User: How does this minibinder sit on its target, an SseB N-terminal domain-containing protein from Amycolatopsis?

Target: MEGQVGEPGSEPALVACAKDVLAGSRGLHDFGSVFARATIYGRRPAHPGVETVDVDGRGRWTFVFSTPQRLAAHAGDCDVYATTGADLLGQLPPGIGVMLDPDDRHRFAVLVGARRREEAG

Starting design: QLDVVFIPFDDELGIYIVEDEDGEGYPFVFKDKEKAERYFKELEEEFDVRLYYSKEEDAYYIVVDLPEELQ

Computed backbone of the complex, before any changes:
């Protein structure tokens, strides 16, 4: 039977969008929209909140992953949370950066509370 | 809400805080001039960002500023 879609790509739409941005066919704003709706995975901390990493001289970051497999490749077997990008951003304390897929070429930093440009009056 | 920057970058942890007279910022490194300029052009429309070139590293940096109250 011809015309049936084979296996869906092994990659989520979020990763496809990230790669399209890297290739120049989509903009950063498009990535933001896709990220907000995407399911992302992280290591569930022992205490409530999000797990963060203090990078000496480089701020505080939480790592999130587009797939459970990427999380496992990074952190090994661990407790996992799953949420949407929008939900994560809504619960982050100010000054915490998000790193999507840190071990992949399509990695993205996500910075909440970035200073807006003042408009000329 | 909506003060969120999304940015790729070339180094896995080429992120550090830089301090200058305008406050602290996060630099993101790029090896490709055209990519750096493209992302900078997109971001500068809405955000307070700066673009630098380092001769020593032959690399471009986009610095994303954060307000002091977020430190």
């Amino acid at each position: 039977m011809e015309g049936q879609v084979g296996e869906p790509g092994s990659e989520p739409a979020l990763v496809a969008c990230a790669k399209d941005v890297l290739a120049g066919s989509r903009g950063l704003h498009d990535f933001g929209s896709v990220f907000a709706r995407a399911t992302i995975y992280g290591r569930r901390p022992a205490h409530p909140g999000v797990e963060t990493v203090d990078v000496d001289g480089r701020g505080r970051w939480t790592f999130v992953f587009s797939t459970p497999q990427r999380l496992a490749a990074h952190a090994g077997d661990c407790d996992v949370y799953a949420t949407t990008g929008a939900d994560l951003l809504g619960q982050l304390p100010p000054g915490i950066g998000v790193m999507l897929d840190p071990d992949d070429r399509h990695r993205f930093a996500v910075l909440v509370g970035a200073r807006r440009r003042e408009e000329a009056g | 809400q909506l003060d969120v920057v999304f940015i790729p970058f070339d180094d896995e942890l080429g992120i550090y805080i830089v301090e200058d007279e305008d406050g602290e910022g996060y630099p993101f490194v790029f090896k490709d001039k055209e990519k750096a300029e493209r992302y900078f052009k997109e971001l500068e429309e809405e955000f307070d960002v700066r673009l630098y070139y380092s001769k020593e590293e032959d690399a471009y940096y986009i610095v994303v500023d954060l307000p002091e109250e977020l430190q």

Reply: Its first strand pairs with target Ala109 and Leu111, its helix lies against target Leu28, and several segments meet the target loop spanning Gly113 to Arg117. All structures and binding outcomes here are computed predictions, not measurements.

User: Is the L13A, E42K, L66E variant worse at binding than the start?

Reply: Yes, it's predicted to be far worse, with no reliable pose. Binder Glu42 originally contacts target Gly27 and Leu28, and binder Leu66 rests on target Ala114. Charging that leucine's position may be costly, but no change is isolated.

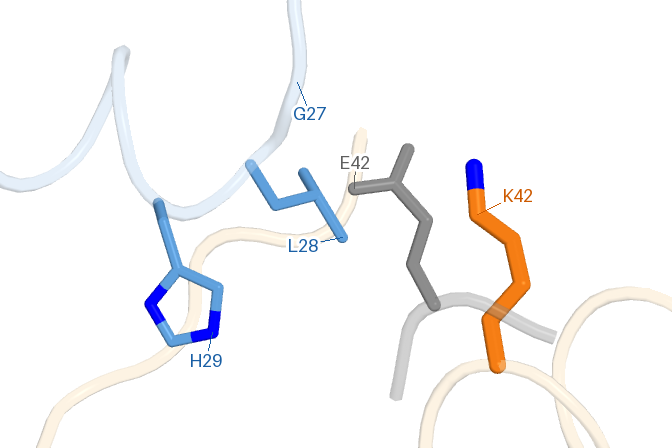
E42K beside target Gly27, Leu28 and His29, with the old side chain gray, the new orange and the target blue. In every panel, a dashed line is a polar contact in that particular model; the description keeps to bonds found in a majority of the models.

User: What would you anticipate from L66M and E69K?

Reply: A predicted improvement, making this the parent sequence for further changes. Met66 extends leucine's packing from target Ala114 to Leu111 and Gly113, perhaps through its flexibility. Position 69 makes no lasting contact either way.

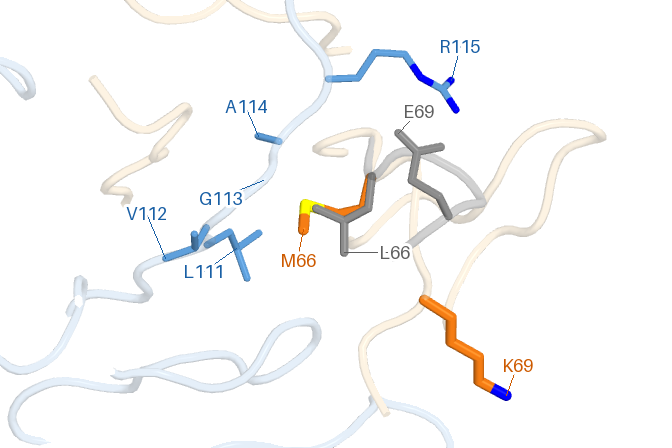
L66M and E69K, with target Leu111 through Arg115.

User: Do F6Y, P8V and D48Q hurt or help?

Reply: They hurt predicted binding greatly, leaving the placement uncertain. The parent's Phe6 nestles among target Phe31, Phe35 and Phe108, with its Pro8 against target Leu22. An added hydroxyl may suit that greasy pocket poorly.

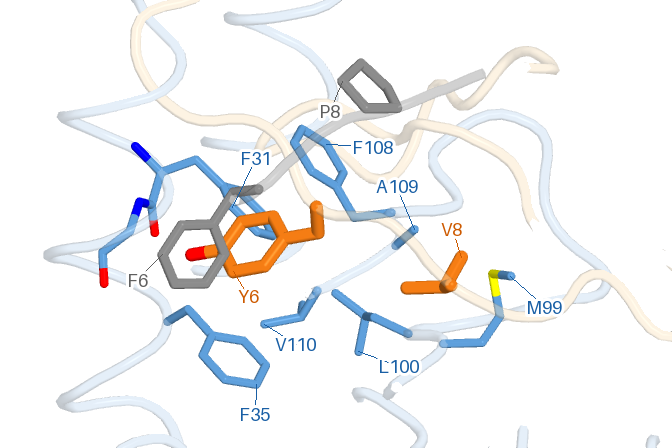
F6Y and P8V overlaid on the earlier pose, with target Phe31, Phe35 and Phe108.

User: Do D3N, D10E and G14L make the binder stick better?

Reply: No, modelled binding is far worse. Asn3 loses the salt bridge to target Arg116, Glu10 keeps a backbone bond to target Arg107, and Leu14 newly grazes target Arg58. Contacts with target Phe108 and Val21 also disappear, suggesting a wider disturbance.

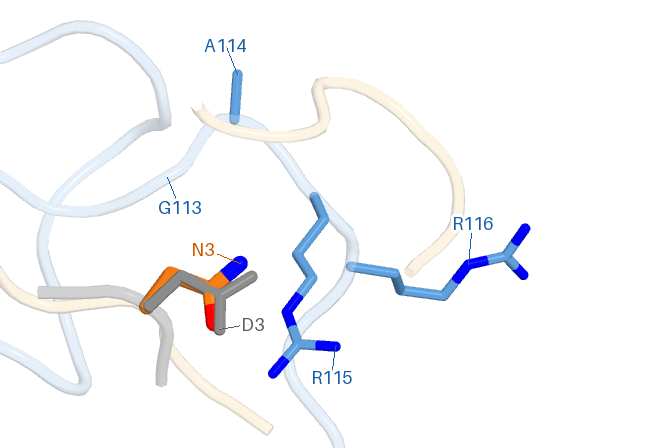
D3N with target Gly113 through Arg116.

User: Is the K35L, F47Y variant worse than the parent sequence?

Reply: Yes, far worse in the prediction. The parent's Lys35 skims target Leu22, while its Phe47 lies against target Ala114 and Arg116. Without a dependable new pose, the cause is unclear.

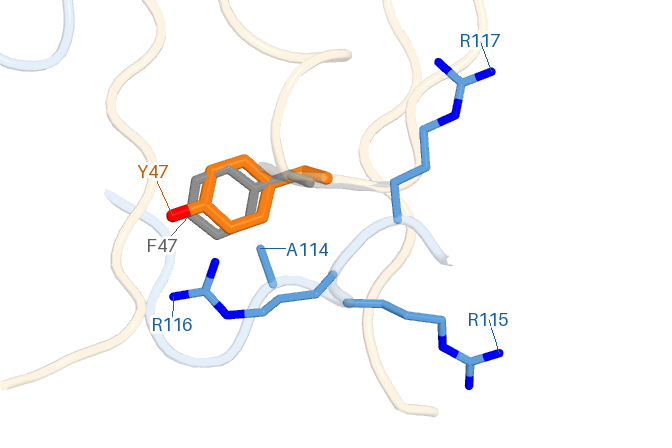
F47Y with target Ala114 through Arg117.

User: What should I expect from I7N and F9R?

Reply: A steep predicted decline, with no settled pose. Binder Ile7 normally pairs with target Ala109, and binder Phe9 covers target Met99, Arg107 and Ala109. Polar replacements probably undermine this packing, and arginine may repel Arg107.

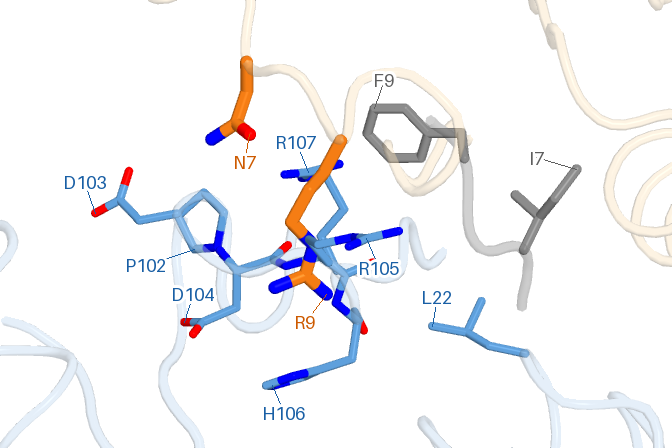
F9R and I7N overlaid on the earlier pose, with target Leu22 and Pro102 through Arg107.

User: Say whether D3N with D65F hurts or helps.

Reply: It helps predicted binding and becomes the parent sequence. Asn3 replaces the salt bridge to target Arg116 with a hydrogen bond. Phe65 keeps the backbone pairing with target Arg115 and adds packing, plausibly because aromatic rings suit arginine.

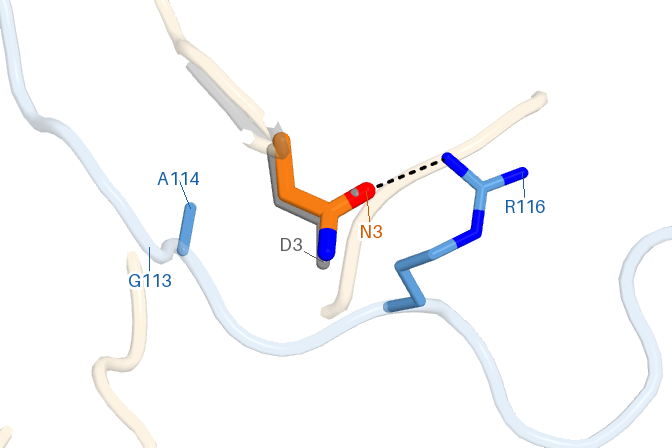
D3N with target Gly113, Ala114 and Arg116.

User: Do I17E and D48I tighten binding?

Reply: No, computed binding stays roughly level. Glu17 gives up packing on target Arg58. Ile48 trades a salt bridge with target Arg115 for broader packing along Arg115 to Arg117, so the effects may cancel.

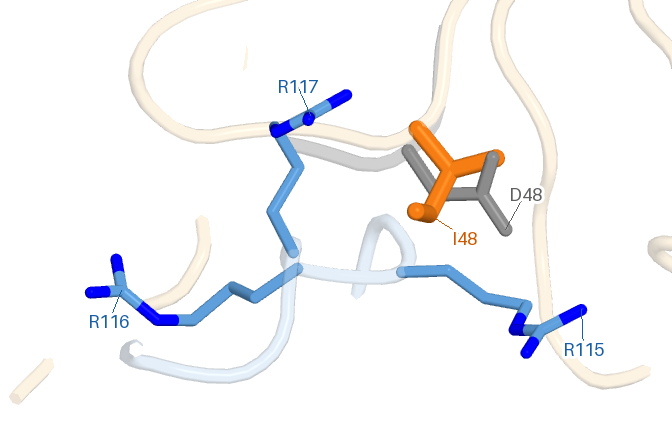
D48I with target Arg115, Arg116 and Arg117.

User: Is the F9I, Y39F variant a worse binder?

Reply: Yes, predicted binding is much worse, and no convincing pose emerges. It removes the ring covering target Met99 and the hydroxyl that likely bonds to target Val21's backbone. Either loss could matter.

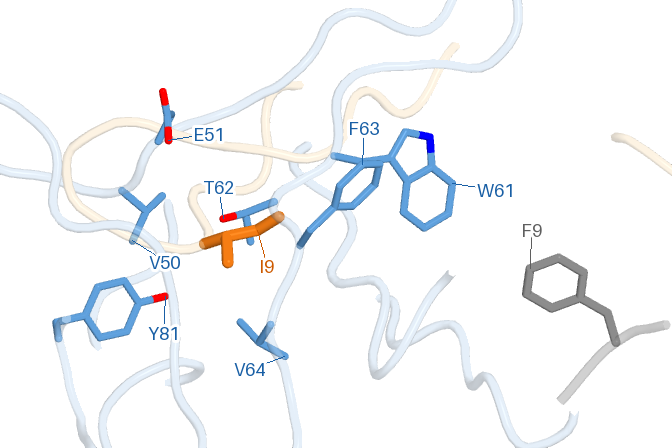
F9I overlaid on the earlier pose, with target Trp61, Phe63 and Tyr81.

User: What would F6E with L70F do?

Reply: Expected binding falls sharply, with no trustworthy placement. The parent's Leu70 touches target Pro94, but the likelier problem is putting a charge where Phe6 fills the target's aromatic pocket.

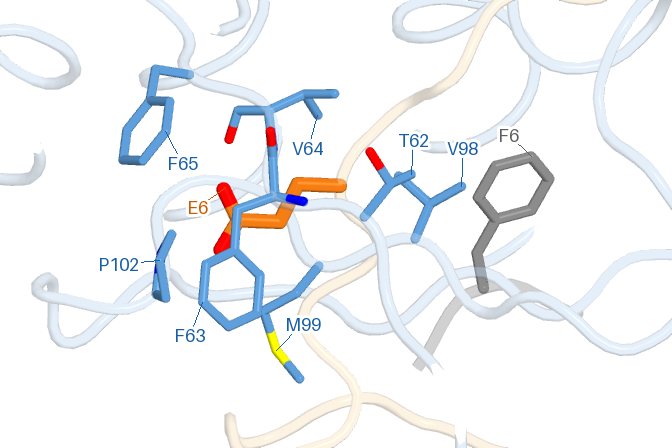
F6E overlaid on the earlier pose, with target Phe63, Phe65 and Met99.

User: Do L13F, D20A and L70M help or hurt?

Reply: They hurt badly in the prediction. Binder position 13 leaves target Arg58 and Trp61 for Met99, and position 70 shifts from target Pro94 to Gly95 and Ile96. Ala20 loses a salt bridge to target Arg115, which the new packing may not repay.

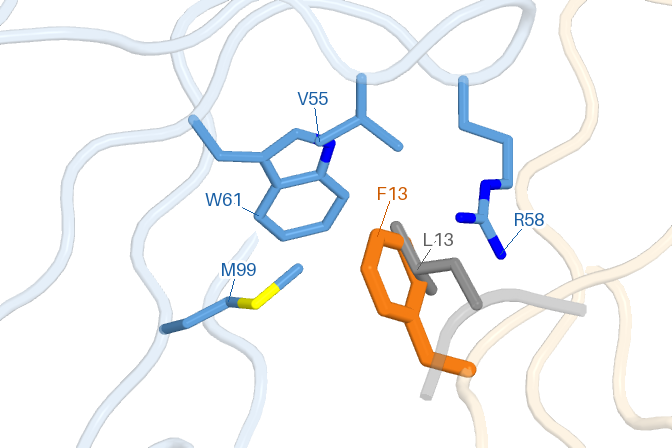
L13F with target Val55, Arg58, Trp61 and Met99.

User: Does the binder hold better with V4T, G14P and I15G?

Reply: Yes, predicted binding improves, giving a new parent sequence. Where glycine only brushes target Arg58, Pro14 makes a backbone hydrogen bond and also meets target Trp61 and Met99, perhaps by shaping the loop. Thr4 keeps target Val112 but loses Leu89, and position 15 stays marginal.

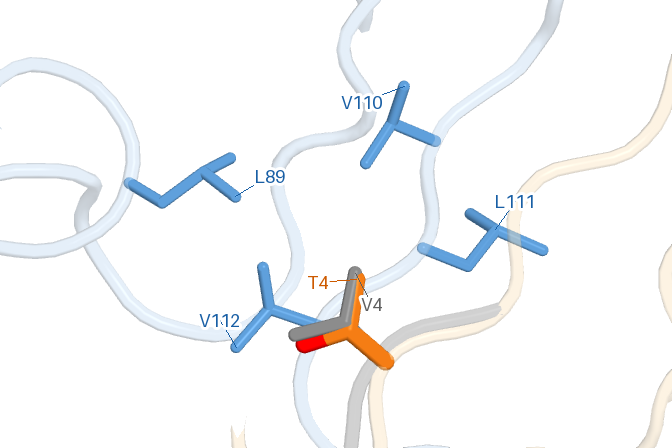
V4T with target Leu89 and Val110 through Val112.

User: Is the D10V, E44Q variant worse than that parent?

Reply: Yes, it's modelled as worse. Val10 turns a faint contact with target Arg107 into a backbone bond, while Gln44 loses one to target Arg117. Binder Pro14 also leaves target Trp61 and Met99, which may explain the decline.

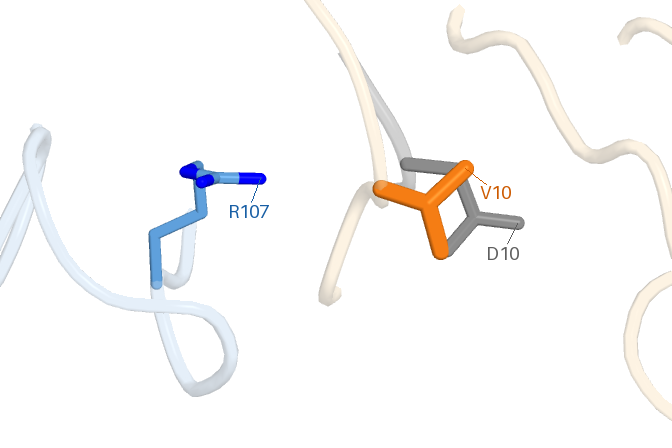
D10V with target Arg107.

User: What outcome would you anticipate for N3I and F47K?

Reply: A predicted decline. Ile3 retains backbone pairing but loses the hydrogen bond to target Arg116. Lys47 gives up packing on target Ala114 and brings a possibly unfavorable positive charge near the target's arginines.

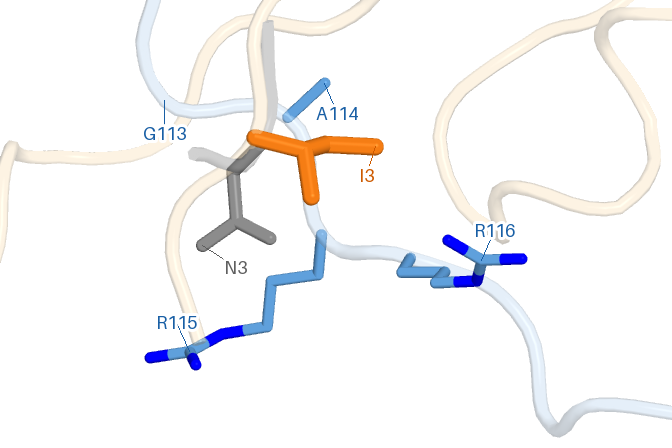
N3I with target Gly113 through Arg116.

User: Say whether D48Q with L70Y hurts or helps.

Reply: Neither, by the prediction. Gln48 exchanges the salt bridge to target Arg115 for a bond to Arg116's backbone, possibly an even trade. Position 70 moves from grazing target Gly95 to resting on Pro94.

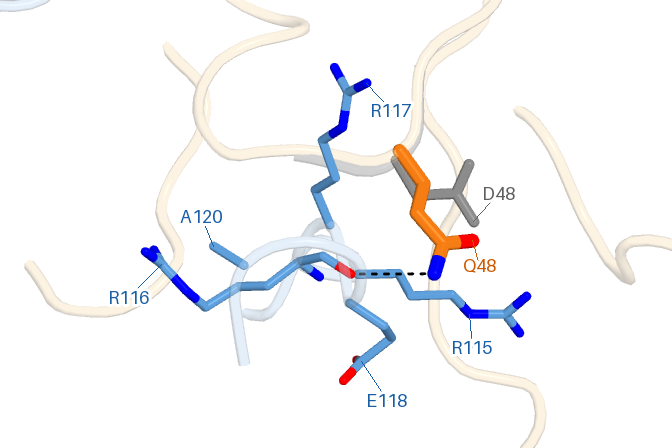
D48Q with target Arg115 through Glu118.

User: Do E44Q and F47H make it stick better?

Reply: No, expected binding is about the same. Gln44 loses its backbone bond to target Arg117, and His47 leaves target Ala114. New contacts from binder Leu2 and Asn3 may compensate.

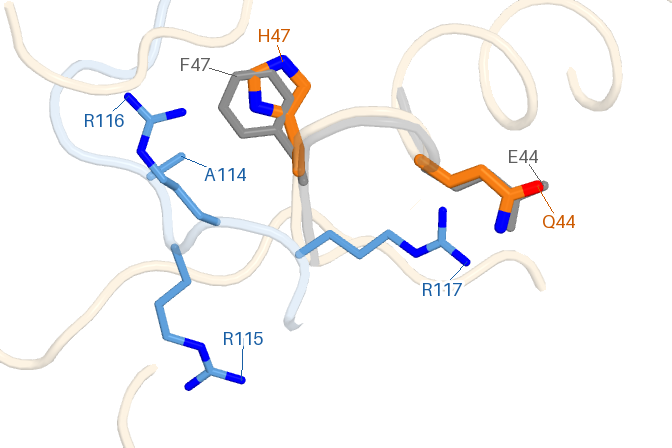
F47H and E44Q with target Ala114 through Arg117.

User: Which design comes out best?

Reply: The one carrying D3N, V4T, G14P, I15G, D65F, L66M and E69K, predicted to bind far better than the start, with a confidently modelled interface.

Final design: QLNTVFIPFDDELPGYIVEDEDGEGYPFVFKDKEKAERYFKELEEEFDVRLYYSKEEDAYYIVVFMPEKLQ

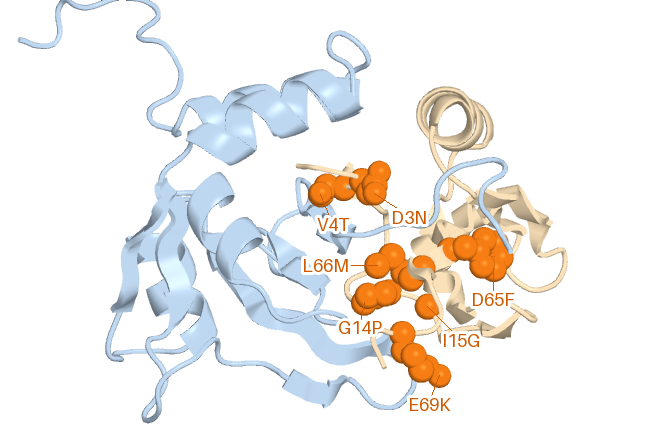
The final complex, with the target pale blue, the binder pale orange and side chains differing from the start as orange spheres.

User: What does this target want from a binder?

Reply: The predictions favor a strand paired through binder Val5 and Ile7, with Phe6 in the target's aromatic pocket and Phe9 over target Met99. Binder Tyr39 and Glu42 hold the helix against target Leu28, while Pro14, Tyr26 and Phe28 offer nonpolar surfaces to target Trp61. Along the target's arginine-rich loop, they favor backbone pairing supported by the binder's polar Asn3, acidic Asp20, aromatic Phe65 and flexible Met66, with some freedom at position 48.

They disfavor polar groups at binder position 6, losing the ring at 9, and lysine at 42 or 47. Since every variant combines changes, these preferences for single positions remain inferences.